# Mutating a minibinder against actin-depolymerizing factor 5

The target is actin-depolymerizing factor 5 from flowering plants, and the binder is a 64-residue helical minibinder. All structures and binding outcomes here are computed predictions, not measurements.

Target sequence: MAMAYKMATEGMNVKEECQRWFMEMKWKKVHRFVVYKIDERSRAVLVDKVGGPGEGYEELVAALPTDDCRYAVFDFDFVTVDNCQKSKIFFIAWSPTASRIRAKILYATSKQGLRRVLDGVHYEVQATDSSEMGYDVIRGRAQ

Starting design: SMSEEEEYLAMKKGIIQFLRRKAKKASGKKRKILEENAKILEEIIGKEAFFEKLSKAFAFEPDN

Folding the sequences together gives this model.
Amino acid sequence: MAMAYKMATEGMNVKEECQRWFMEMKWKKVHRFVVYKIDERSRAVLVDKVGGPGEGYEELVAALPTDDCRYAVFDFDFVTVDNCQKSKIFFIAWSPTASRIRAKILYATSKQGLRRVLDGVHYEVQATDSSEMGYDVIRGRAQ
Amino acid sequence: SMSEEEEYLAMKKGIIQFLRRKAKKASGKKRKILEENAKILEEIIGKEAFFEKLSKAFAFEPDN
């Protein structure tokens, strides 16, 4: 029996901090994003980075490695054509082409576990490079 | 390399087996969805198509 499928099917422990920082982002509006990662050694989904005050889309993209998977949530603020302020929360499944097979599978199969504790996500984006994260792509999804 | 392709195929086989075991323990619409996802993933040619579909196969369970 291959060890790799056992890791993918046994589930991951979602650390309490994952929900806590998501709620901080959602309600306090000080942090615009949270980046999550899987720690294979501890079999846990945990927080990798929380966006600092004033950090936004560009800093989120910079925090996503080109050779490994991540999850992220991003609070996208925009102004409608009738001048109303809107906020939509995106969940991003980051799975770049250069990431390892094990990581791609592990992140795909663990996604639902994390999603269950992140109540209030409006949209989900699957991205393999930064072009799938572009402002126009995200804005199109929000509108 | 041969090791990367072998790893992919072993993981694919294990995930399909997992979905089928989960389906046997489920009923109704949930079982049908799990069985259909396992069949689709098994028939996919190519790693990129597999990974794209894999995320969707774990995204929702209608009776959860």

The binder rests its first and third helices on the target. From helix 1, Glu4 and Tyr8 lie against target Ile101, and Glu7 forms a salt bridge with target Arg102. Met11 meets target Ala4, Arg102 and Ile105, while Ile15 touches target Ile105 and Phe18 touches target Thr9. From helix 3, Phe51, Leu54 and Phe58 follow the target helix from Ile101 to Thr109. Each design is made from the best design so far, initially this one. Mutations are always in the binder.

Design 1. Introducing p.Met11Phe + p.Lys47Tyr + p.Leu54Gly into the binder lowers its predicted affinity. Met11 and Leu54 both contact target Ile105, while Lys47 only grazes target Ile101. The variant cannot be placed with confidence. A rigid ring at 11 may crowd the interface, and glycine at 54 removes packing and tends to loosen helices, but these effects cannot be separated.

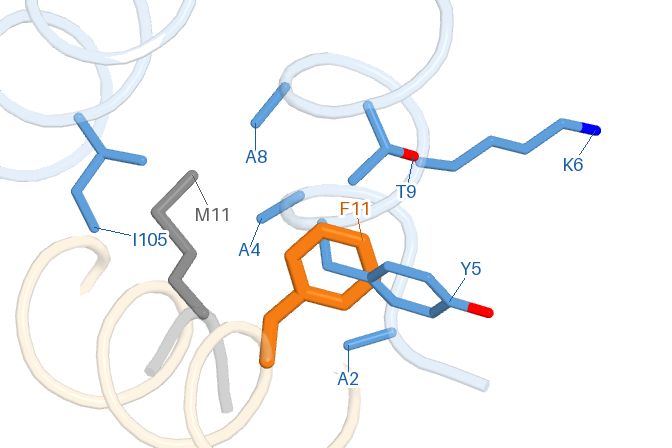
Close-up of p.Met11Phe overlaid on the earlier pose near target Ala4, Tyr5 and Ile105, with the old side chain gray, the new one orange and target residues blue. Each close-up shows one of several predicted models, with close polar atoms joined by dashes; a bond that most other predictions lack is treated as absent in the text.

Design 2. For p.Met11Asp, the predicted call is: worse. Methionine's flexible, nonpolar chain fits among target Ala4, Arg102 and Ile105, whereas the aspartate variant has no reliable pose. Even with an arginine nearby, a short, charged side chain probably cannot replace that packing.

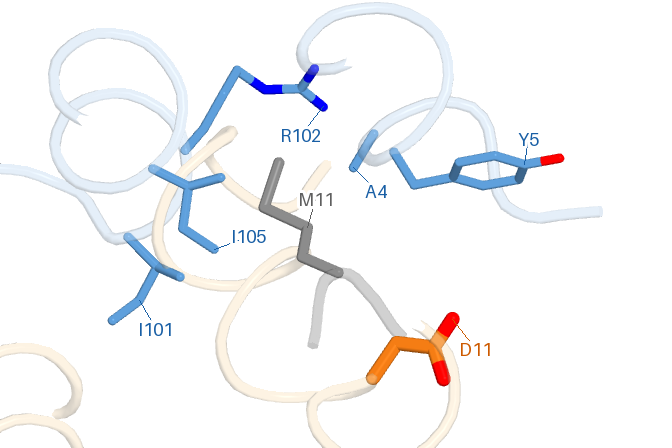
p.Met11Asp overlaid on the earlier pose, with target Ala4, Arg102 and Ile105.

Design 3. Predicted binding after p.Phe58Leu is weaker. The helix 3 phenylalanine lies against target Thr109, and with leucine the binder's placement becomes uncertain. Leucine is also hydrophobic, so the ring's reach or flat shape seems to matter.

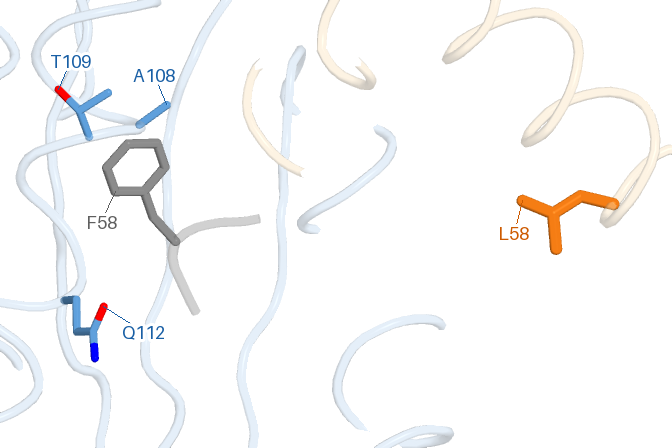
p.Phe58Leu overlaid on the earlier pose, with target Ala108, Thr109 and Gln112.

Design 4. The mutation under evaluation is p.Tyr8Glu, and the result is predicted to bind more loosely than the best design so far. Tyr8 covers target Ile101 from helix 1. The variant yields no dependable complex, plausibly because a carboxylate makes a poor partner for isoleucine's hydrocarbon surface.

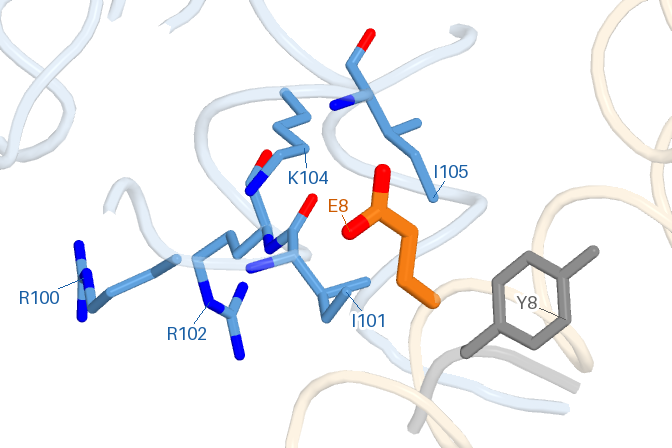
p.Tyr8Glu overlaid on the earlier pose, with target Arg100, Ile101 and Arg102.

Design 5. In the modelled complex, the p.Phe18Arg + p.Arg21Gln + p.Phe58His variant binds less favorably than the best design so far. Phe18 and Phe58 rest on target Thr9 and Thr109, respectively, and Arg21 brushes target Tyr5. No clear pose emerges. Making both ring positions more polar is a likely cause, though no single mutation can be blamed.

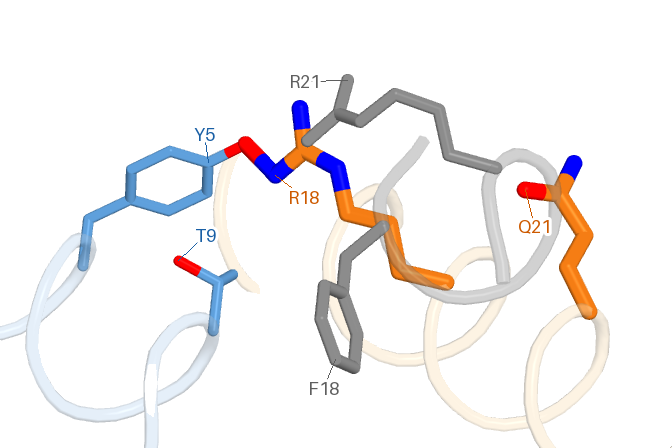
p.Phe18Arg and p.Arg21Gln, with target Tyr5 and Thr9.

Design 6. Introducing p.Phe58Ser reduces predicted affinity and leaves the binding arrangement unresolved. Serine is small and polar, and presumably cannot cover target Thr109 as the ring does. Together with the leucine result, this suggests a need for a broad side chain here.

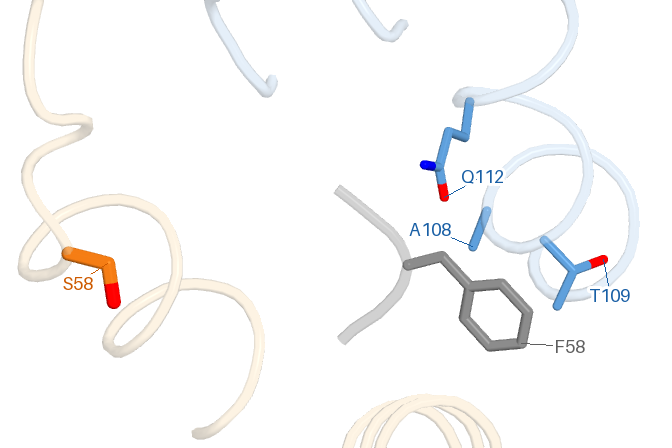
p.Phe58Ser overlaid on the earlier pose, with target Ala108, Thr109 and Gln112.

Design 7. For p.Ser3Thr, the predicted call is: much better. Position 3 lies in the loop before helix 1, and neither serine nor threonine keeps a contact with the target. Elsewhere, binder Lys47 now settles against target Ile101. The added methyl group may subtly alter how the binder sits, but the contacts do not explain so large a gain. This becomes the best design so far, and Thr3 is carried forward.

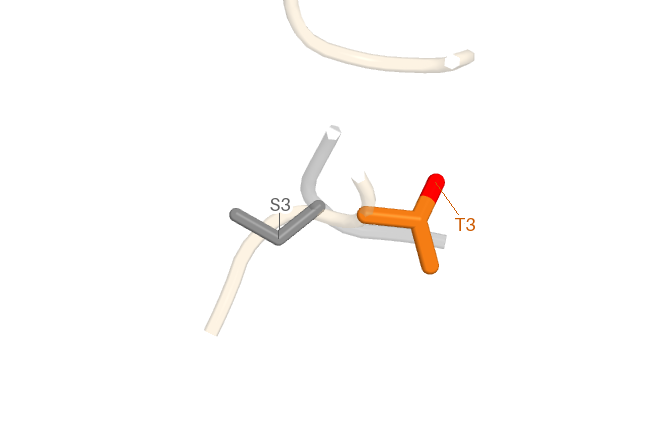
p.Ser3Thr, with no target residue close enough to be drawn.

Design 8. Predicted binding after p.Phe18Thr + p.Leu54Asn + p.Ser55Glu is much weaker. Beforehand, Phe18 contacts target Thr9, Leu54 spans target Ile105, Ala108 and Thr109, and Ser55 sits against target Ala108. Afterward, no pose is trustworthy. Two nonpolar side chains turn polar and a charge arrives beside an alanine, and any of these could contribute.

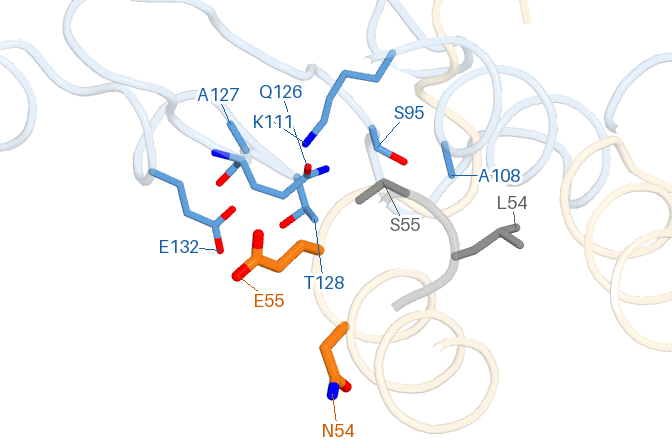
p.Leu54Asn and p.Ser55Glu overlaid on the earlier pose, with target Ala108, Lys111 and Thr128.

Design 9. Next comes p.Glu7Val + p.Glu48His + p.Ser55Met, predicted to bind far more loosely than the best design so far. In that design, Glu7 and Glu48 only skim target Arg102 and Lys104, respectively. The variant finds no convincing position. Losing two acids near basic residues could weaken attraction, or methionine could be too large where Ser55 meets target Ala108.

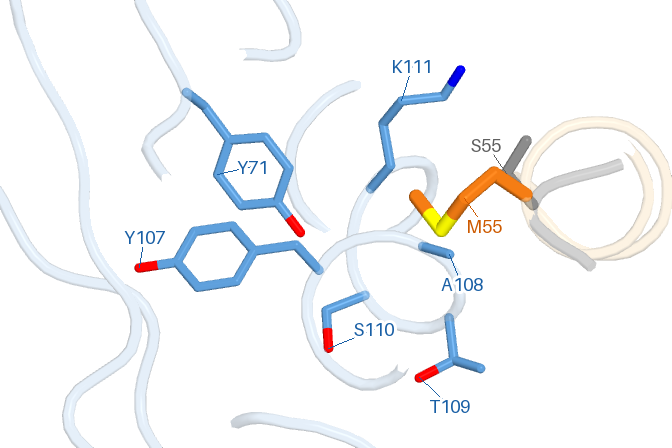
p.Ser55Met overlaid on the earlier pose, with target Tyr107, Ala108 and Lys111.

Design 10. In simulations, the p.Glu4Trp + p.Phe51His + p.Phe58Met variant binds much less favorably than the best design so far. There, Glu4 touches target Ile101, Phe51 lies on target Lys104 and Ile105, and Phe58 reaches both target Thr9 and Thr109. The new complex is too uncertain to read. Added bulk at 4, polarity at 51 and the missing ring at 58 are all possible causes.

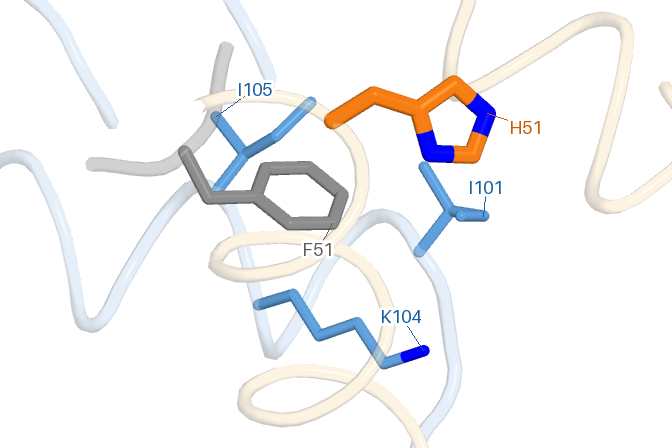
p.Phe51His overlaid on the earlier pose, with target Ile101, Lys104 and Ile105.

Design 11. Introducing p.Met11Asp, now alongside Thr3, sharply lowers predicted affinity. Met11 still nestles among target Ala4, Arg102 and Ile105 in the best design so far, and aspartate again gives no credible pose. Whatever Thr3 contributes, it does not appear to replace this packing.

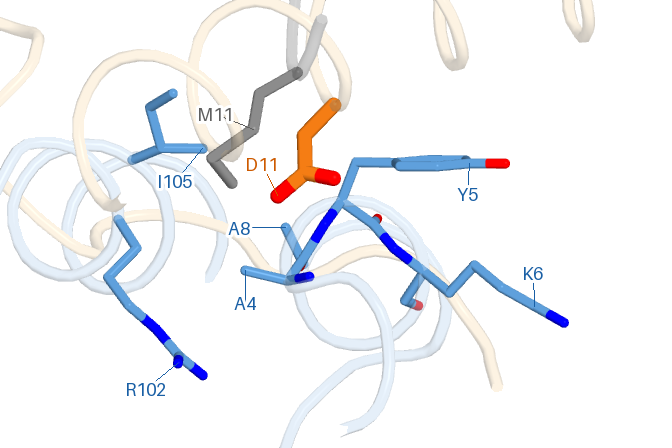
p.Met11Asp overlaid on the earlier pose, with target Ala4, Tyr5, Arg102 and Ile105.

Design 12. For p.Leu54Glu, the predicted call is: much worse. Leucine, on helix 3, fits against target Ile105, Ala108 and Thr109, while the glutamate variant cannot be positioned reliably. Burying a charge costs favorable interactions with water, and this largely nonpolar patch probably offers little in return.

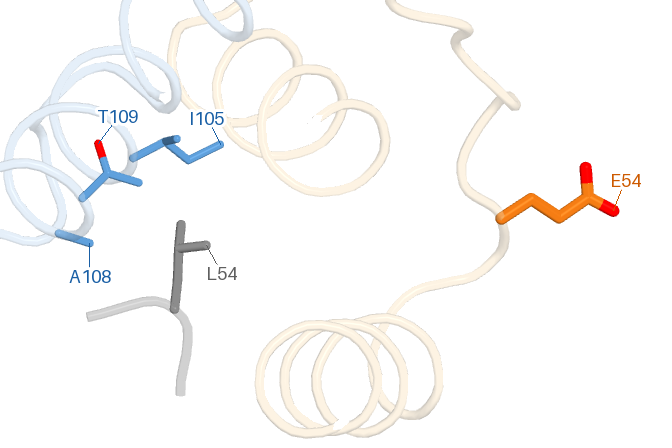
p.Leu54Glu overlaid on the earlier pose, with target Ile105, Ala108 and Thr109.

Design 13. Predicted binding after p.Glu4Lys + p.Leu54Glu + p.Pro62Asn is far weaker, with no settled pose. The variant reverses a charge beside target Ile101 and replaces a proline that barely reaches target Arg116. Since p.Leu54Glu alone causes a large loss, little can be learned about the other two mutations, except that they do not rescue it.

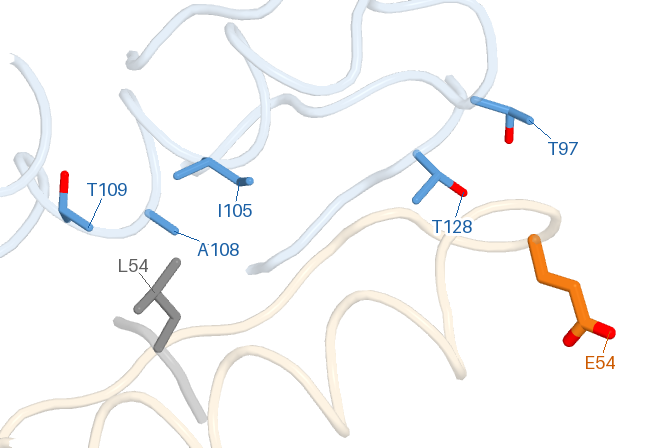
p.Leu54Glu overlaid on the earlier pose, with target Ile105, Ala108, Thr109 and Thr128.

Design 14. With p.Leu54Phe, the binder is expected to hold the target much more loosely than the best design so far. Phenylalanine keeps the position hydrophobic, yet its placement is doubtful. The space against target Ile105, Ala108 and Thr109 seems to call for leucine's size and shape as well as its nonpolar character.

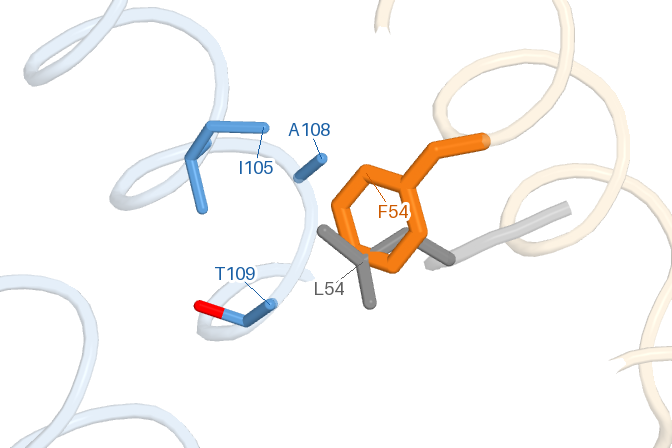
p.Leu54Phe, with target Ile105, Ala108 and Thr109.

Design 15. In the computed complex, the p.Ile15Phe variant binds far less favorably than the best design so far. Ile15, on helix 1, now makes only glancing contact with target Tyr5, Thr9 and Ile105. That might suggest room to grow, but the variant has no well-defined pose. The ring may crowd the target or the binder's own helices.

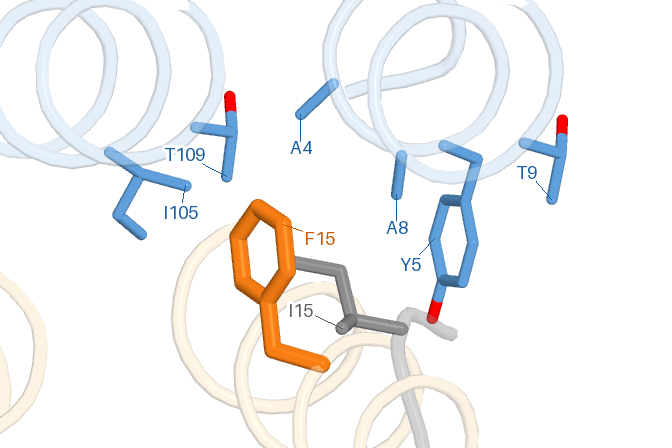
p.Ile15Phe, with target Tyr5, Thr9 and Ile105.

Design 16. Introducing p.Ser55Asn decreases predicted affinity. Asparagine touches target Ala108, as serine does. Binder Glu4 also gains a hydrogen bond to the backbone of target Ile101, and Glu7 regains its packing and salt bridge with target Arg102. These contacts do not explain the loss, and they show that added polar bonds need not improve a design. Ser55 stays.

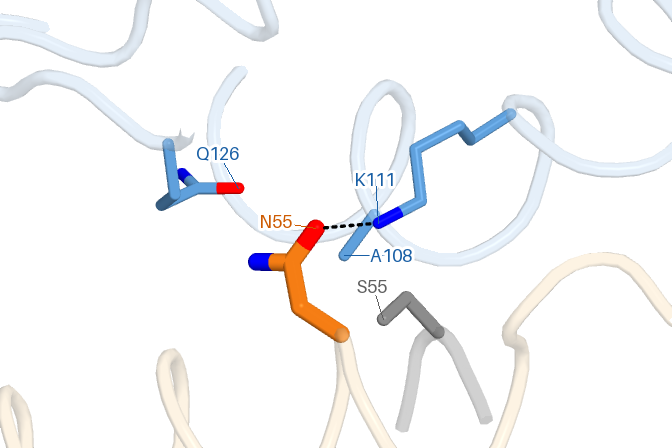
p.Ser55Asn, with target Ala108, Lys111 and Gln126.

Design 17. For p.Phe18Tyr + p.Leu34Ala + p.Pro62Lys, the predicted call is: better. Tyrosine preserves the aromatic contact with target Thr9, and position 34, on helix 2, has no lasting target contact before or after. Where proline only brushed target Arg116, Lys62 makes a backbone hydrogen bond to it and lies against target Gln112. Binder Asp63 gains a hydrogen bond to target Gln112, and Glu4 gains one to the backbone of target Ile101. Firmer contact at the end of helix 3 may account for the gain, but no mutation is isolated. All three are carried forward in the new best design so far.

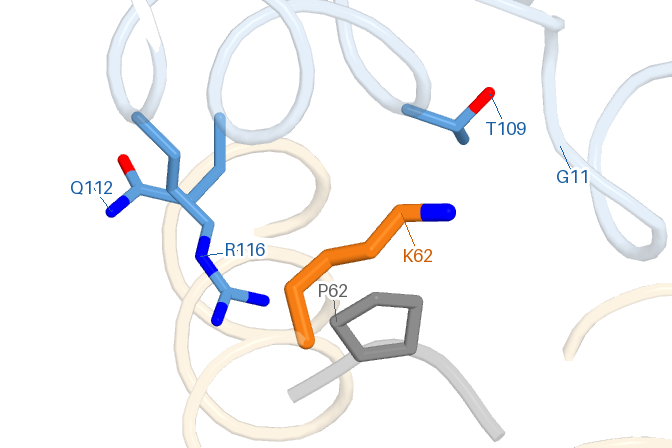
p.Pro62Lys, with target Thr109, Gln112 and Arg116.

Design 18. Predicted binding after p.Met11Asp is much weaker in this background too. Methionine's contacts with target Ala4, Arg102 and Ile105 give way to an uncertain pose. The added bonds around target Gln112 apparently cannot offset a charge at this spot.

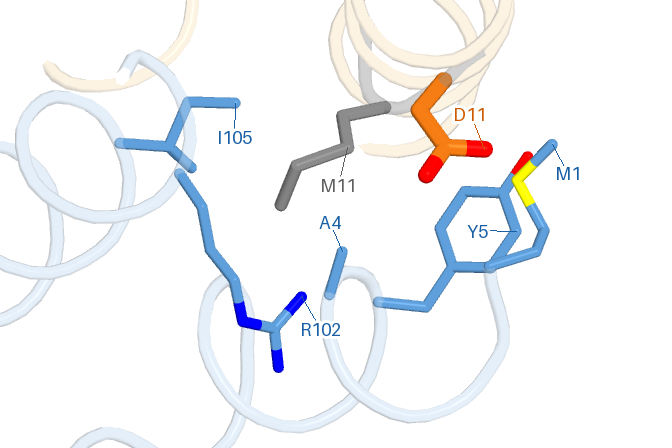
p.Met11Asp, with target Ala4, Arg102 and Ile105.

Design 19. Here p.Met11Asp + p.Glu35Leu + p.Lys53Ala is evaluated, and it is predicted to bind far more loosely than the best design so far. Neither Glu35 on helix 2 nor Lys53 on helix 3 holds a contact with the target, and the variant again lacks a reliable pose. Removing Met11 from target Ile105 and its neighbors is probably explanation enough, given design 18.

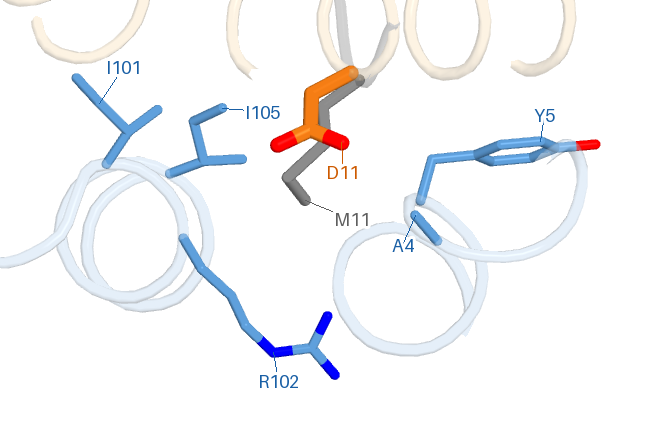
p.Met11Asp overlaid on the earlier pose, with target Ala4, Ile101, Arg102 and Ile105.

The best design overall is design 17, carrying p.Ser3Thr + p.Phe18Tyr + p.Leu34Ala + p.Pro62Lys. Its interface is modelled with confidence, and it is predicted to bind far better than the start.

Final design: SMTEEEEYLAMKKGIIQYLRRKAKKASGKKRKIAEENAKILEEIIGKEAFFEKLSKAFAFEKDN

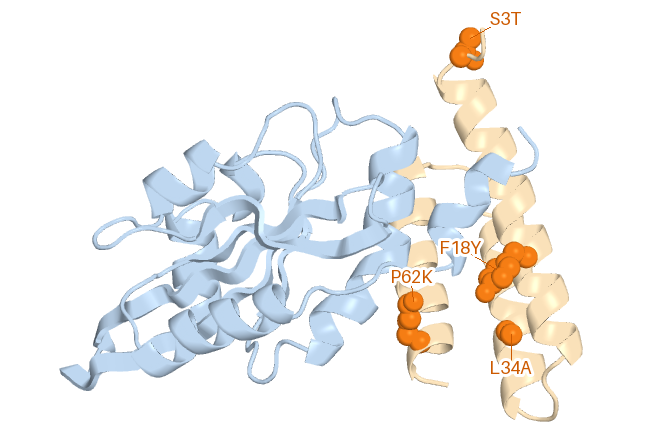
The whole final complex, with the target pale blue, the binder pale orange and side chains that differ from the start as orange spheres.

Against this target, the predictions favor closely fitted nonpolar side chains along target Ile101, Ile105, Ala108 and Thr109, and on nearby Ala4 and Thr9. Single mutations support flexible Met11, aliphatic Ile15 and Leu54, and aromatic Tyr8 and Phe58. Rings at binder positions 18 and 51 complete this surface, although neither position is tested alone.

Around that patch, the favored design uses polar residues: Glu4 bonds to the backbone of target Ile101, small Ser55 to target Lys111, Asp63 to target Gln112, and Lys62, through a backbone bond, to target Arg116. Thr3 is also favored, for reasons the contacts leave unclear. The predictions argue against acids at binder positions 8, 11 and 54, bulky phenylalanine at 15 or 54, asparagine at 55, and smaller side chains at 58.